Substitutions in a nanobody directed at a coil-containing protein from Nephilidae

The starting design was a 113-residue nanobody (VHH) that lay against a helical surface of a coil-containing protein from Nephilidae, possibly a single domain of that protein. All structures and binding outcomes here were computed by a prediction model, and none was measured in an assay. Residues are numbered sequentially along each chain, without an antibody numbering scheme.

Target: MSTTEKPYILKRKQTTLRAAITKLSTKLNDPNSTQADIEFNTERLQIKLNELNLADDEIHDLLNDQEYSEDIIECEKYSENAHLQLFNSKLES

Starting nanobody: QVQLQESGGGLVQPGGSLRLSCAASGTPLDNNLLGWYRQAPGKERELVASITRDDNTFYAESVEGRFTISRDNVKNTLYLQMNSLKPEDTAMYYCRDFTTKSWGQGTQVTVSS

Folding the sequences together gives this model.
């Protein structure tokens, strides 16, 4: 098995986690959410963000310097958005 | 007064199974948002599994495929079935009712040979 197949598998996992985070963020922005809904979905978002950070780390270990520089920009976008959402949801609760 | 009481913890060998129970009084669980947390020594309490009012389940990756959260509305009890236990599952396990903002007092699970 080549090392190029492992980055593909990790990239699918990353994409799935990013989609889950986007879906949870949408639920947290729903103005009809109760405080229980906000806490409940905030905890789920935290778990998925932790899993995404681990997947990102595994991907970074497989990249050369140029690939790494390009990938970190995209990873920072998702991380910053998720952390902002977590911060805002804790203020609202 | 809502009260949650966990039970079913204990000492078990790696590969073993336990079923945790969380019996509730003062609230029916059938429409509540519920979860199980765990806290290992020196670590923060973390969400392990949760279940919606419509019985949609959620699991942390570290336990998915091994743990199953469920609710028995007749017995007013939340369960966590834990299979294929590993030493890293050793922790105090807590029941959380998000709807009433209630915690149980915890039950210890220890996985060691």
């Amino acid at each position: 098995m080549s090392t190029t197949e492992k980055p593909y598998i990790l990239k699918r996992k990353q994409t799935t986690l990013r989609a889950a985070i986007t879906k949870l963020s949408t639920k947290l922005n729903d103005p009809n959410s109760t405080q229980a809904d906000i806490e409940f979905n905030t905890e789920r978002l935290q778990i998925k963000l932790n899993e995404l950070n681990l997947a990102d780390d595994e991907i970074h270990d497989l990249l050369n310097d140029q690939e790494y520089s390009e990938d970190i920009i995209e990873c920072e976008k998702y991380s910053e958005n998720a952390h902002l959402q977590l911060f805002n949801s804790k203020l609202e609760s | 007064q809502v009260q949650l009481q966990e039970s079913g913890g204990g000492l078990v060998q790696p590969g073993g199974s336990l079923r945790l129970s969380c019996a509730a009084s003062g609230t029916p669980l059938d429409n509540n948002l519920l979860g199980w947390y765990r806290q290992a020594p020196g670590k923060e309490r973390e969400l392990v599994a949760s279940i919606t009012r419509d019985d949609n389940t959620f699991y942390a990756e570290s336990v998915e495929g091994r743990f199953t959260i469920s609710r028995d509305n007749v017995k007013n009890t939340l369960y966590l079935q834990m299979n294929s236990l590993k030493p890293e599952d050793t922790a105090m396990y807590y029941c959380r009712d998000f709807t009433t903002k209630s915690w149980g007092q915890g039950t210890q699970v220890t996985v060691s040979s």

The target's F40 sat in the middle of the site, surrounded by the binder's L33 from CDR1, S50 and T52 from CDR2, and F98 from CDR3. S50 also hydrogen-bonded to target R44, and binder F58 rested on target R44, I47 and K48. The framework took part too: Y37 hydrogen-bonded to target E43, and L47 lay against target E43, R44 and I47. Salt bridges joined binder R96 to target E39 and binder E61 to target K13, although E61 also sat close to the like charge of target E51. Each variant was made from the best design so far, called the parent, and compared with it.

The first variant, L33H in CDR1, was a predicted loss. The leucine had covered target A36, D37 and F40, and with histidine there the model could not place the nanobody with confidence. A polar, rigid ring was presumably a poor match for the methyl group of A36 and the ring of F40. The starting design remained the parent.

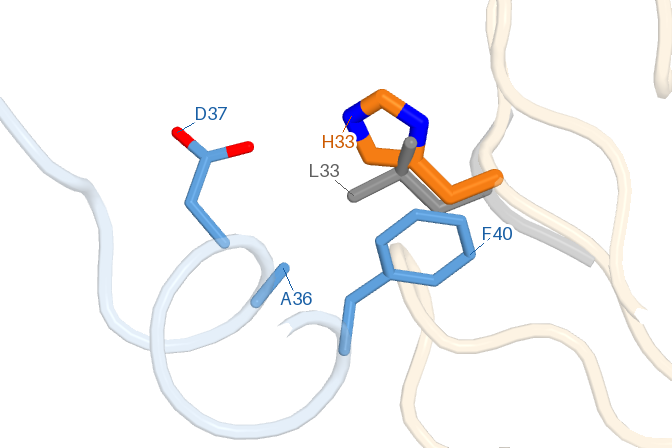
L33H laid onto the parent's pose beside target A36, D37 and F40, with the old side chain in gray, the new one in orange and the target's residues in blue. Each close-up shows one of several predicted models, with close polar atoms joined by dashes; the discussion ignores those that don't recur across predictions.

N56E, in CDR2, brought a predicted gain. The asparagine had only grazed target R44, whereas the glutamate formed salt bridges with target K23 and K27. Its extra length and negative charge probably let it use a basic patch that the neutral amide had left unpaired. This variant became the parent.

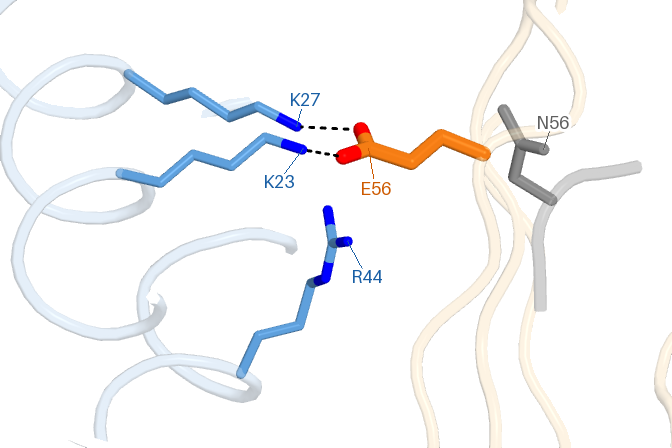
N56E with target K23, K27 and R44.

Combining L33W and L34F in CDR1 with E56K and Y59Q in CDR2 gave a large predicted loss. No reliable pose emerged, so there were no new contacts to inspect. In the parent, L34 had only brushed target F40, and Y59 had made a backbone hydrogen bond to target K48. Extra bulk at 33 and the reversed charge at 56 were both plausible causes, but this variant could not separate them from the other changes, and it was dropped.

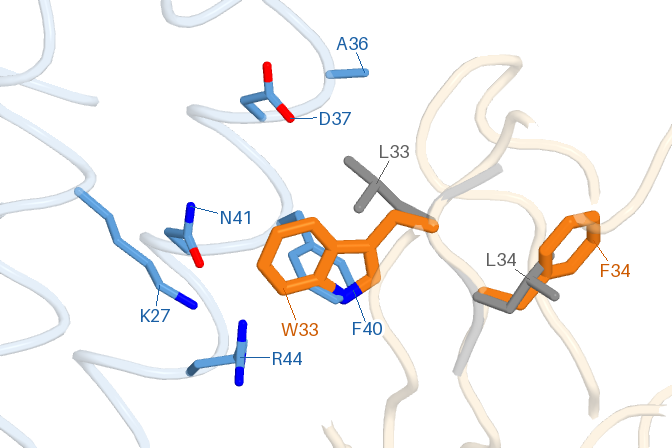
L33W and L34F laid onto the parent's pose, with target K27, A36, D37, F40, N41 and R44.

The set L33F, L34R, F58R and F98D was also predicted to be very harmful, and again the nanobody had no dependable position. It put an arginine where F58 had faced the target's basic R44 and K48, and an aspartate where F98 had rested on target E39 and F40. Either could have traded packing for repulsion, while L34R added a charge at a position that usually points into the nanobody's core. No single substitution could be blamed, and none was kept.

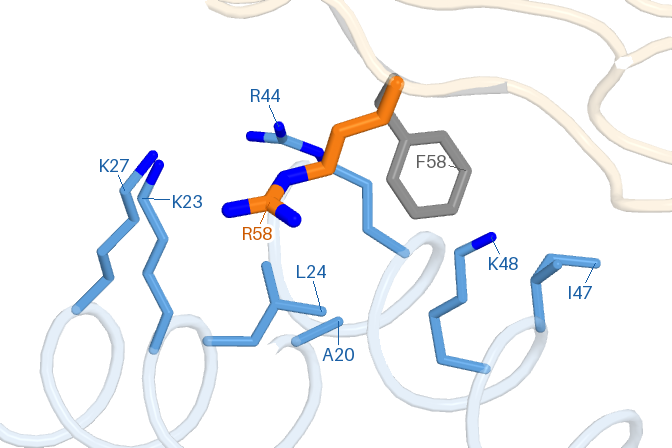
F58R laid onto the parent's pose, with target A20, K23, L24, K27, R44, I47 and K48.

L33I on its own produced a large predicted loss. The leucine's contacts with target A36, D37 and F40 gave way to an uncertain pose. Isoleucine has the same size and much the same hydrophobicity but branches closer to the backbone, which suggested that shape mattered here and that a nonpolar side chain was not sufficient. The parent kept its leucine.

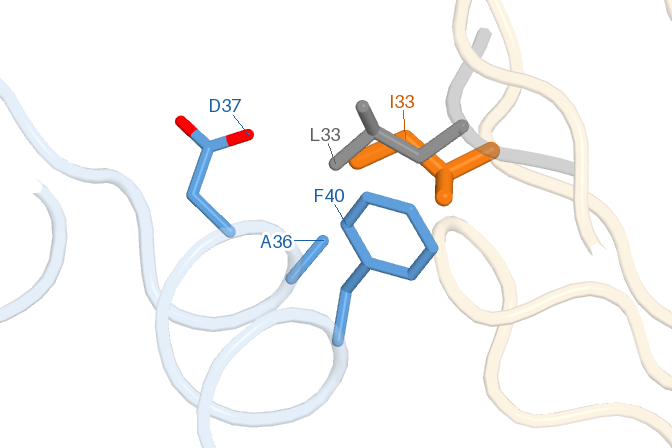
L33I with target A36, D37 and F40.

Tested alone, E56K was predicted to be very harmful. It removed the salt bridges to target K23 and K27, and the model no longer settled on a binding arrangement. A lysine facing those lysines would be expected to repel them. This substitution could thus have been enough to account for the loss in the earlier combination that contained it, and E56 stayed.

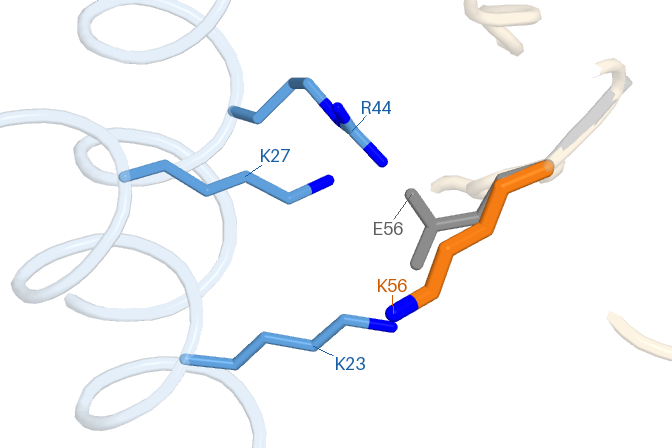
E56K laid onto the parent's pose, with target K23, K27 and R44.

In CDR3, F98P led to a large predicted loss. The phenylalanine had lain against target E39 and F40, and the proline variant could not be docked convincingly. Proline offers much less surface and constrains the backbone, so it may have both removed packing and distorted the short loop. It was not carried forward.

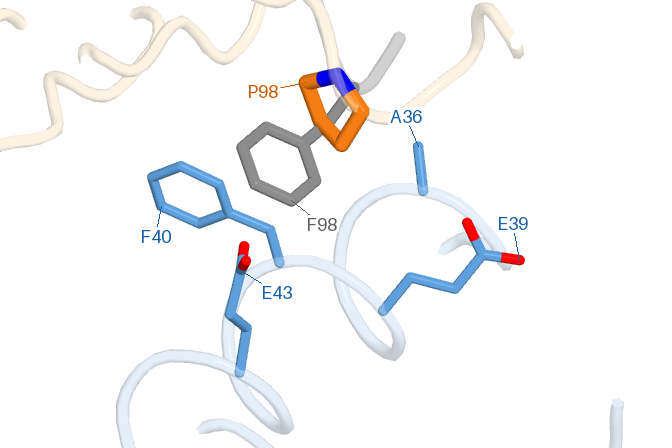
F98P with target A36, E39, F40 and E43.

F58G, in CDR2, was predicted to be helpful. The phenylalanine had rested on target R44, I47 and K48, while the glycine made no lasting contact at all. Elsewhere, binder S50 picked up packing against target R44, and binder F98 against target E43. The ring may have been an awkward fit whose removal let its neighbors settle, though the contacts explained the gain only in part. This became the new parent, carrying E56 and G58.

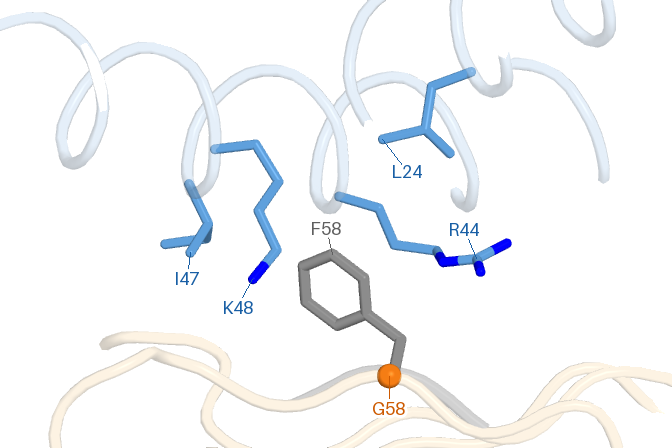
F58G with target L24, R44, I47 and K48.

On that parent, L33W alone was a large predicted loss. The packing on target A36, D37 and F40 was replaced by no trustworthy pose. The indole was most likely too bulky for the space the leucine had occupied, and the variant was set aside.

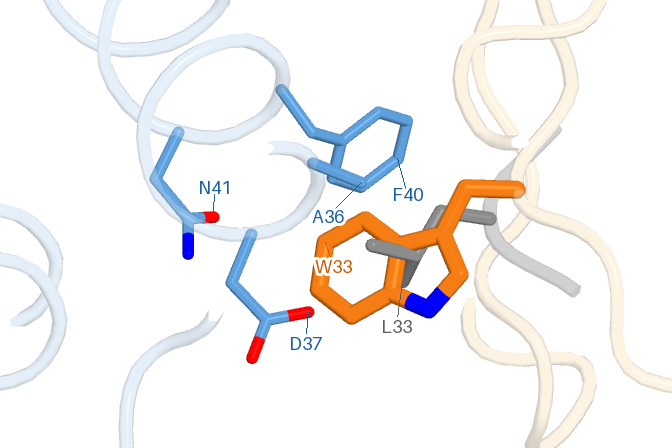
L33W with target A36, D37, F40 and N41.

S50W, in CDR2, was predicted to be harmless, with no clear benefit. The tryptophan kept the serine's packing on target F40 and R44 and extended it to I47 and K48, but gave up the hydrogen bond to R44. Binder L47 also lost touch with target E43 and R44, and binder E56 lost its salt bridge to target K27. There was evidently room for a large ring here, but its added surface seemed to be offset by what it displaced. The parent retained S50.

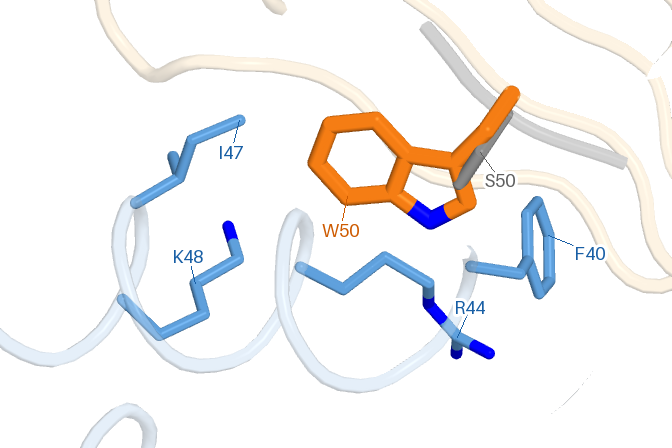
S50W with target F40, R44, I47 and K48.

A variant with L33P, T52S, E56D and F98Y showed essentially no predicted change. The proline still touched target A36 and F40 but not D37, and the serine stayed against F40 as the threonine had. The shorter acid at 56 kept the bridge to target K23 and exchanged K27 for R44, while the tyrosine lay on E39 and F40 and hydrogen-bonded to E43. Binder Y37 and R53 gained packing on target E43 and D37 respectively, and L47 lost it on R44. A compact ring at 33 and an aspartate at 56 were therefore tolerated in this company, although individual gains and losses may have cancelled. The parent was unchanged.

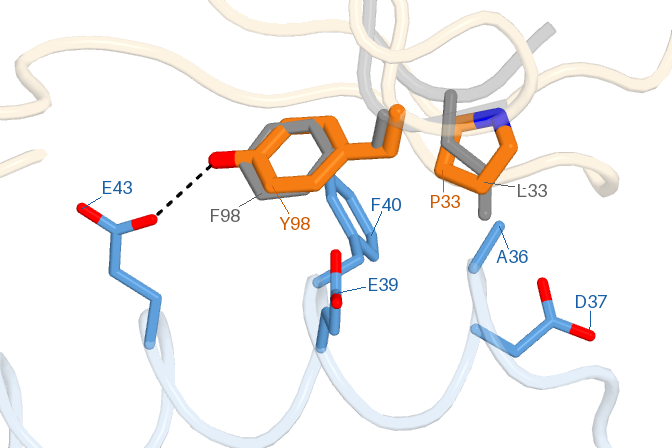
F98Y and L33P with target A36, D37, E39, F40 and E43.

L33G was predicted to be very harmful. With no side chain left to meet target A36, D37 and F40, the model found no pose it could support. Lost packing and a looser CDR1 were the likely reasons. Unlike position 58, this one did not benefit from being emptied, and the substitution was discarded.

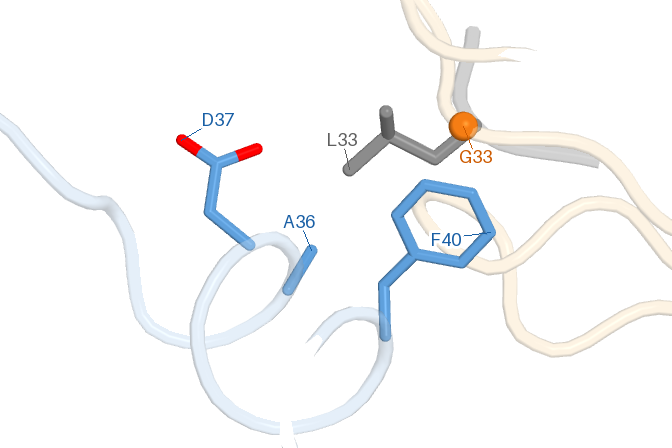
L33G with target A36, D37 and F40.

By itself, F98Y came out as a predicted loss. The tyrosine remained on target E39 and F40 but lost the phenylalanine's packing on E43, and the hydrogen bond to E43 seen in the earlier combination did not appear. A hydroxyl brought into the interface without a steady partner may have cost more than it returned. F98 was kept.

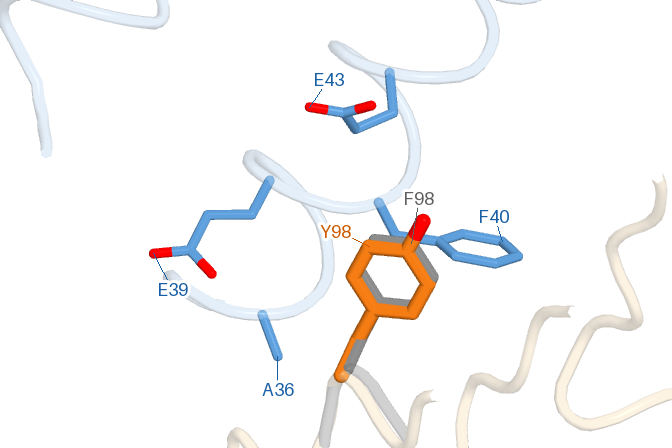
F98Y with target A36, E39, F40 and E43.

Together, L34I, S50D, Y59H and K101R caused a large predicted loss and left the pose unresolved. In the parent, L34 and the CDR3 residue K101 had only skimmed target F40 and E39 respectively, Y59 had its backbone hydrogen bond to K48, and S50 had touched both F40 and R44. An aspartate at 50 might have paired with R44, but it would also have pressed a charge against F40. That was only one possible cause among four simultaneous changes, none of which was retained.

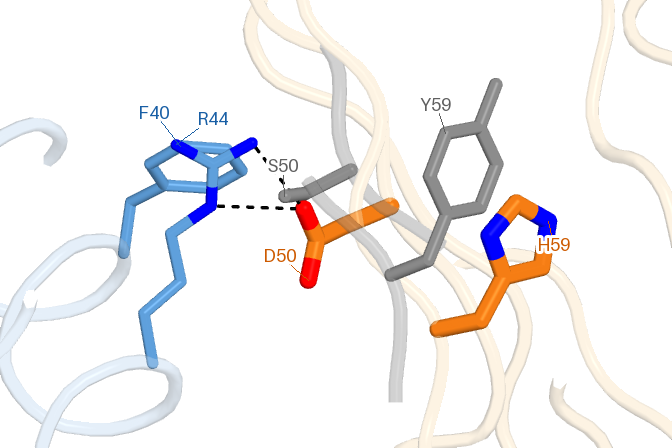
S50D and Y59H with target F40 and R44.

T52K, in CDR2, was a large predicted loss as well, although this variant did keep a pose. Like the threonine, the lysine lay against target F40, but it brought its positive charge close to target K27. Repulsion was the likely explanation, echoing E56K on the same basic patch. The parent stood.

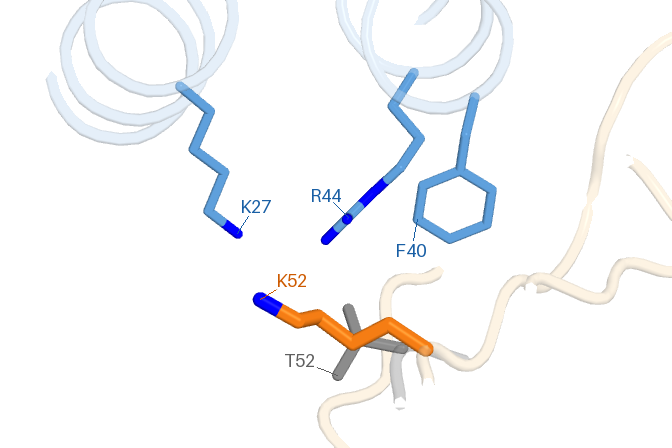
T52K with target K27, F40 and R44.

With L33Y came another large predicted loss. The leucine's contacts with target A36, D37 and F40 again gave way to an ill-defined complex. Histidine, tryptophan and tyrosine had now each been harmful as single substitutions, suggesting that this spot did not accommodate an aromatic ring. L33 remained.

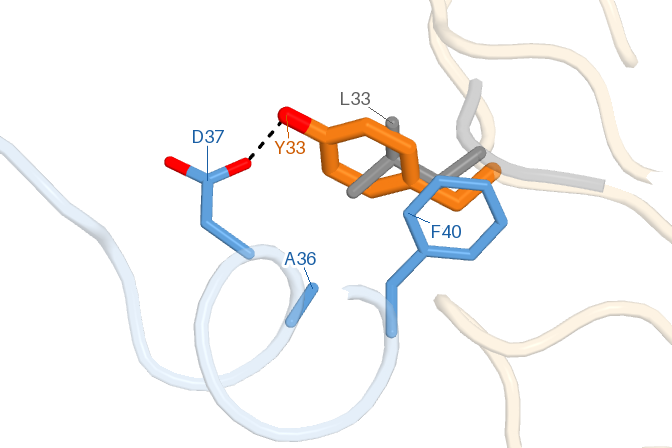
L33Y with target A36, D37 and F40.

The combination of L33A, T52D, F98Y and T99D was predicted to be harmful. The alanine reached only target F40, letting go of A36 and D37, and binder L47 lost its packing on target R44. The aspartate at 52 stayed against F40 and added a salt bridge to target K27, and the tyrosine lay on E39 and F40 with a hydrogen bond to E43. Position 99, in CDR3, only grazed target A36 before and after. Thinner packing at 33 and the tyrosine, already harmful alone, may have outweighed the new bridge. The set was not adopted.

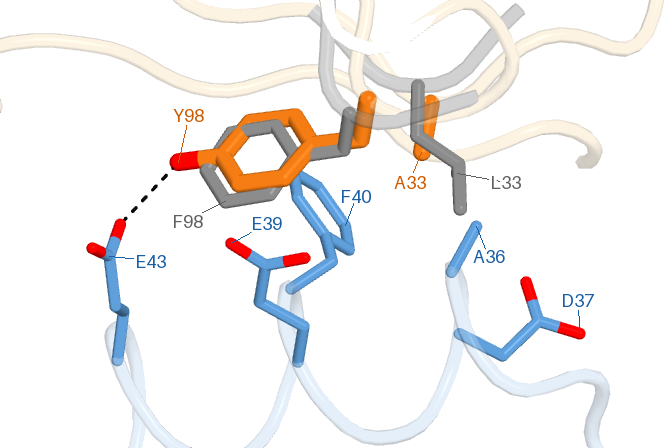
F98Y and L33A with target A36, D37, E39, F40 and E43.

P28S, T52D, G58L and T99D together yielded a predicted gain. The aspartate at 52 kept its contact with target F40 and formed salt bridges with K27 and R44. Where the glycine had made no steady contact, the leucine packed against target L24, R44 and K48. Position 28, in CDR1, stayed out of the interface, and 99 still only brushed target A36. Elsewhere, binder E56 gained a backbone hydrogen bond to target R44 and binder R96 a salt bridge to target E43, while L47 and S50 lost packing on R44. The contacts pointed to D52 and L58, the latter perhaps fitting where phenylalanine had been awkward, but neither was tested alone. All four substitutions passed into the new parent.

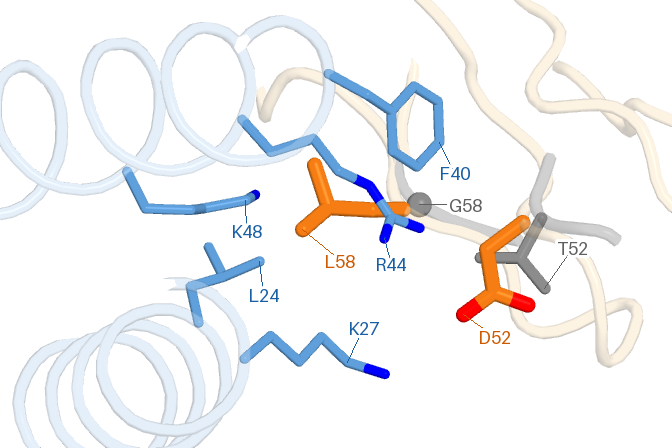
T52D and G58L with target L24, K27, F40, R44 and K48.

L33M was predicted to be harmless but no improvement. Methionine packed on target A36, D37 and F40 just as leucine had. Being nonpolar, flexible and similar in size, it could presumably take up a shape that isoleucine and the aromatic residues could not. The parent kept L33.

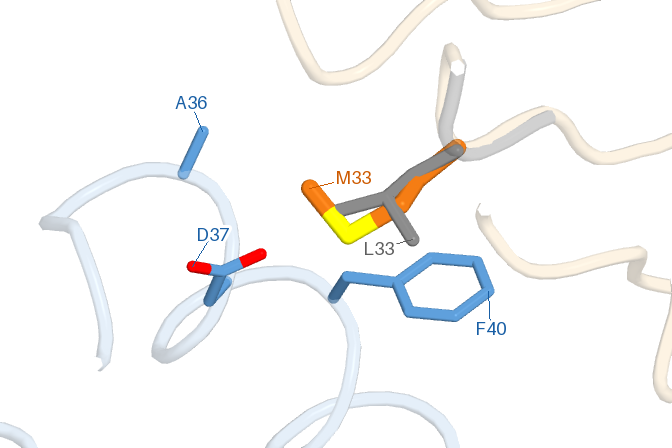
L33M with target A36, D37 and F40.

The best design overall was therefore the one that differed from the start by P28S, T52D, N56E, F58L (by way of glycine) and T99D. It represented a large predicted gain over the starting nanobody, though confidence in its modelled interface was only moderate.

Final nanobody: QVQLQESGGGLVQPGGSLRLSCAASGTSLDNNLLGWYRQAPGKERELVASIDRDDETLYAESVEGRFTISRDNVKNTLYLQMNSLKPEDTAMYYCRDFDTKSWGQGTQVTVSS

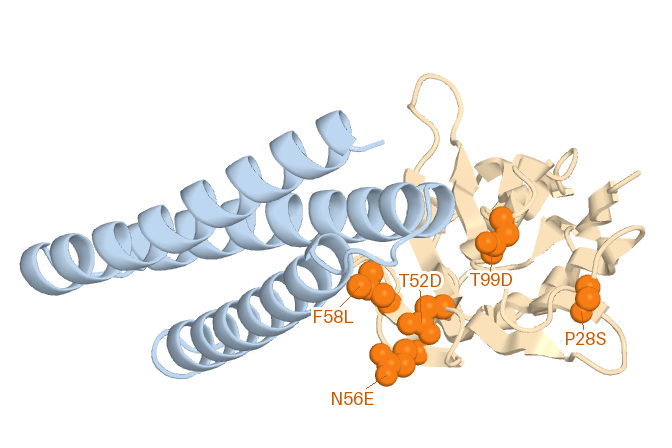
The whole final complex, with the target in pale blue, the binder in pale orange and the side chains that differ from the start as orange spheres.

The predictions favored a binder that packed closely around target F40 and answered the charges on either side of it. At binder position 33 they favored leucine or methionine against target A36, D37 and F40. Aromatic rings, isoleucine and glycine were harmful there, and proline was tolerated in the one combination that included it. At 98 they favored phenylalanine over tyrosine or proline. Serine sufficed at 50, where tryptophan added contacts without a predicted benefit.

Facing the target's basic K23, K27 and R44, the predictions favored acidic side chains in CDR2: glutamate at 56 on direct evidence, and aspartate at 52 as part of a combination. Lysine at either position was strongly disfavored. At 58, glycine did better than phenylalanine, and the best design had a leucine reaching target L24, R44 and K48. The target's acidic residues were met by binder R53 on D37, R96 on E39 and E43, and the Y37 hydrogen bond to E43. Binder L47 on target I47, the Y59 backbone bond to K48, and E61 at K13 and E51 completed the modelled interface, though none of these supporting residues was varied alone. Above all, the predictions argued against a poorly shaped side chain at 33 and against positive charge facing the target's lysines.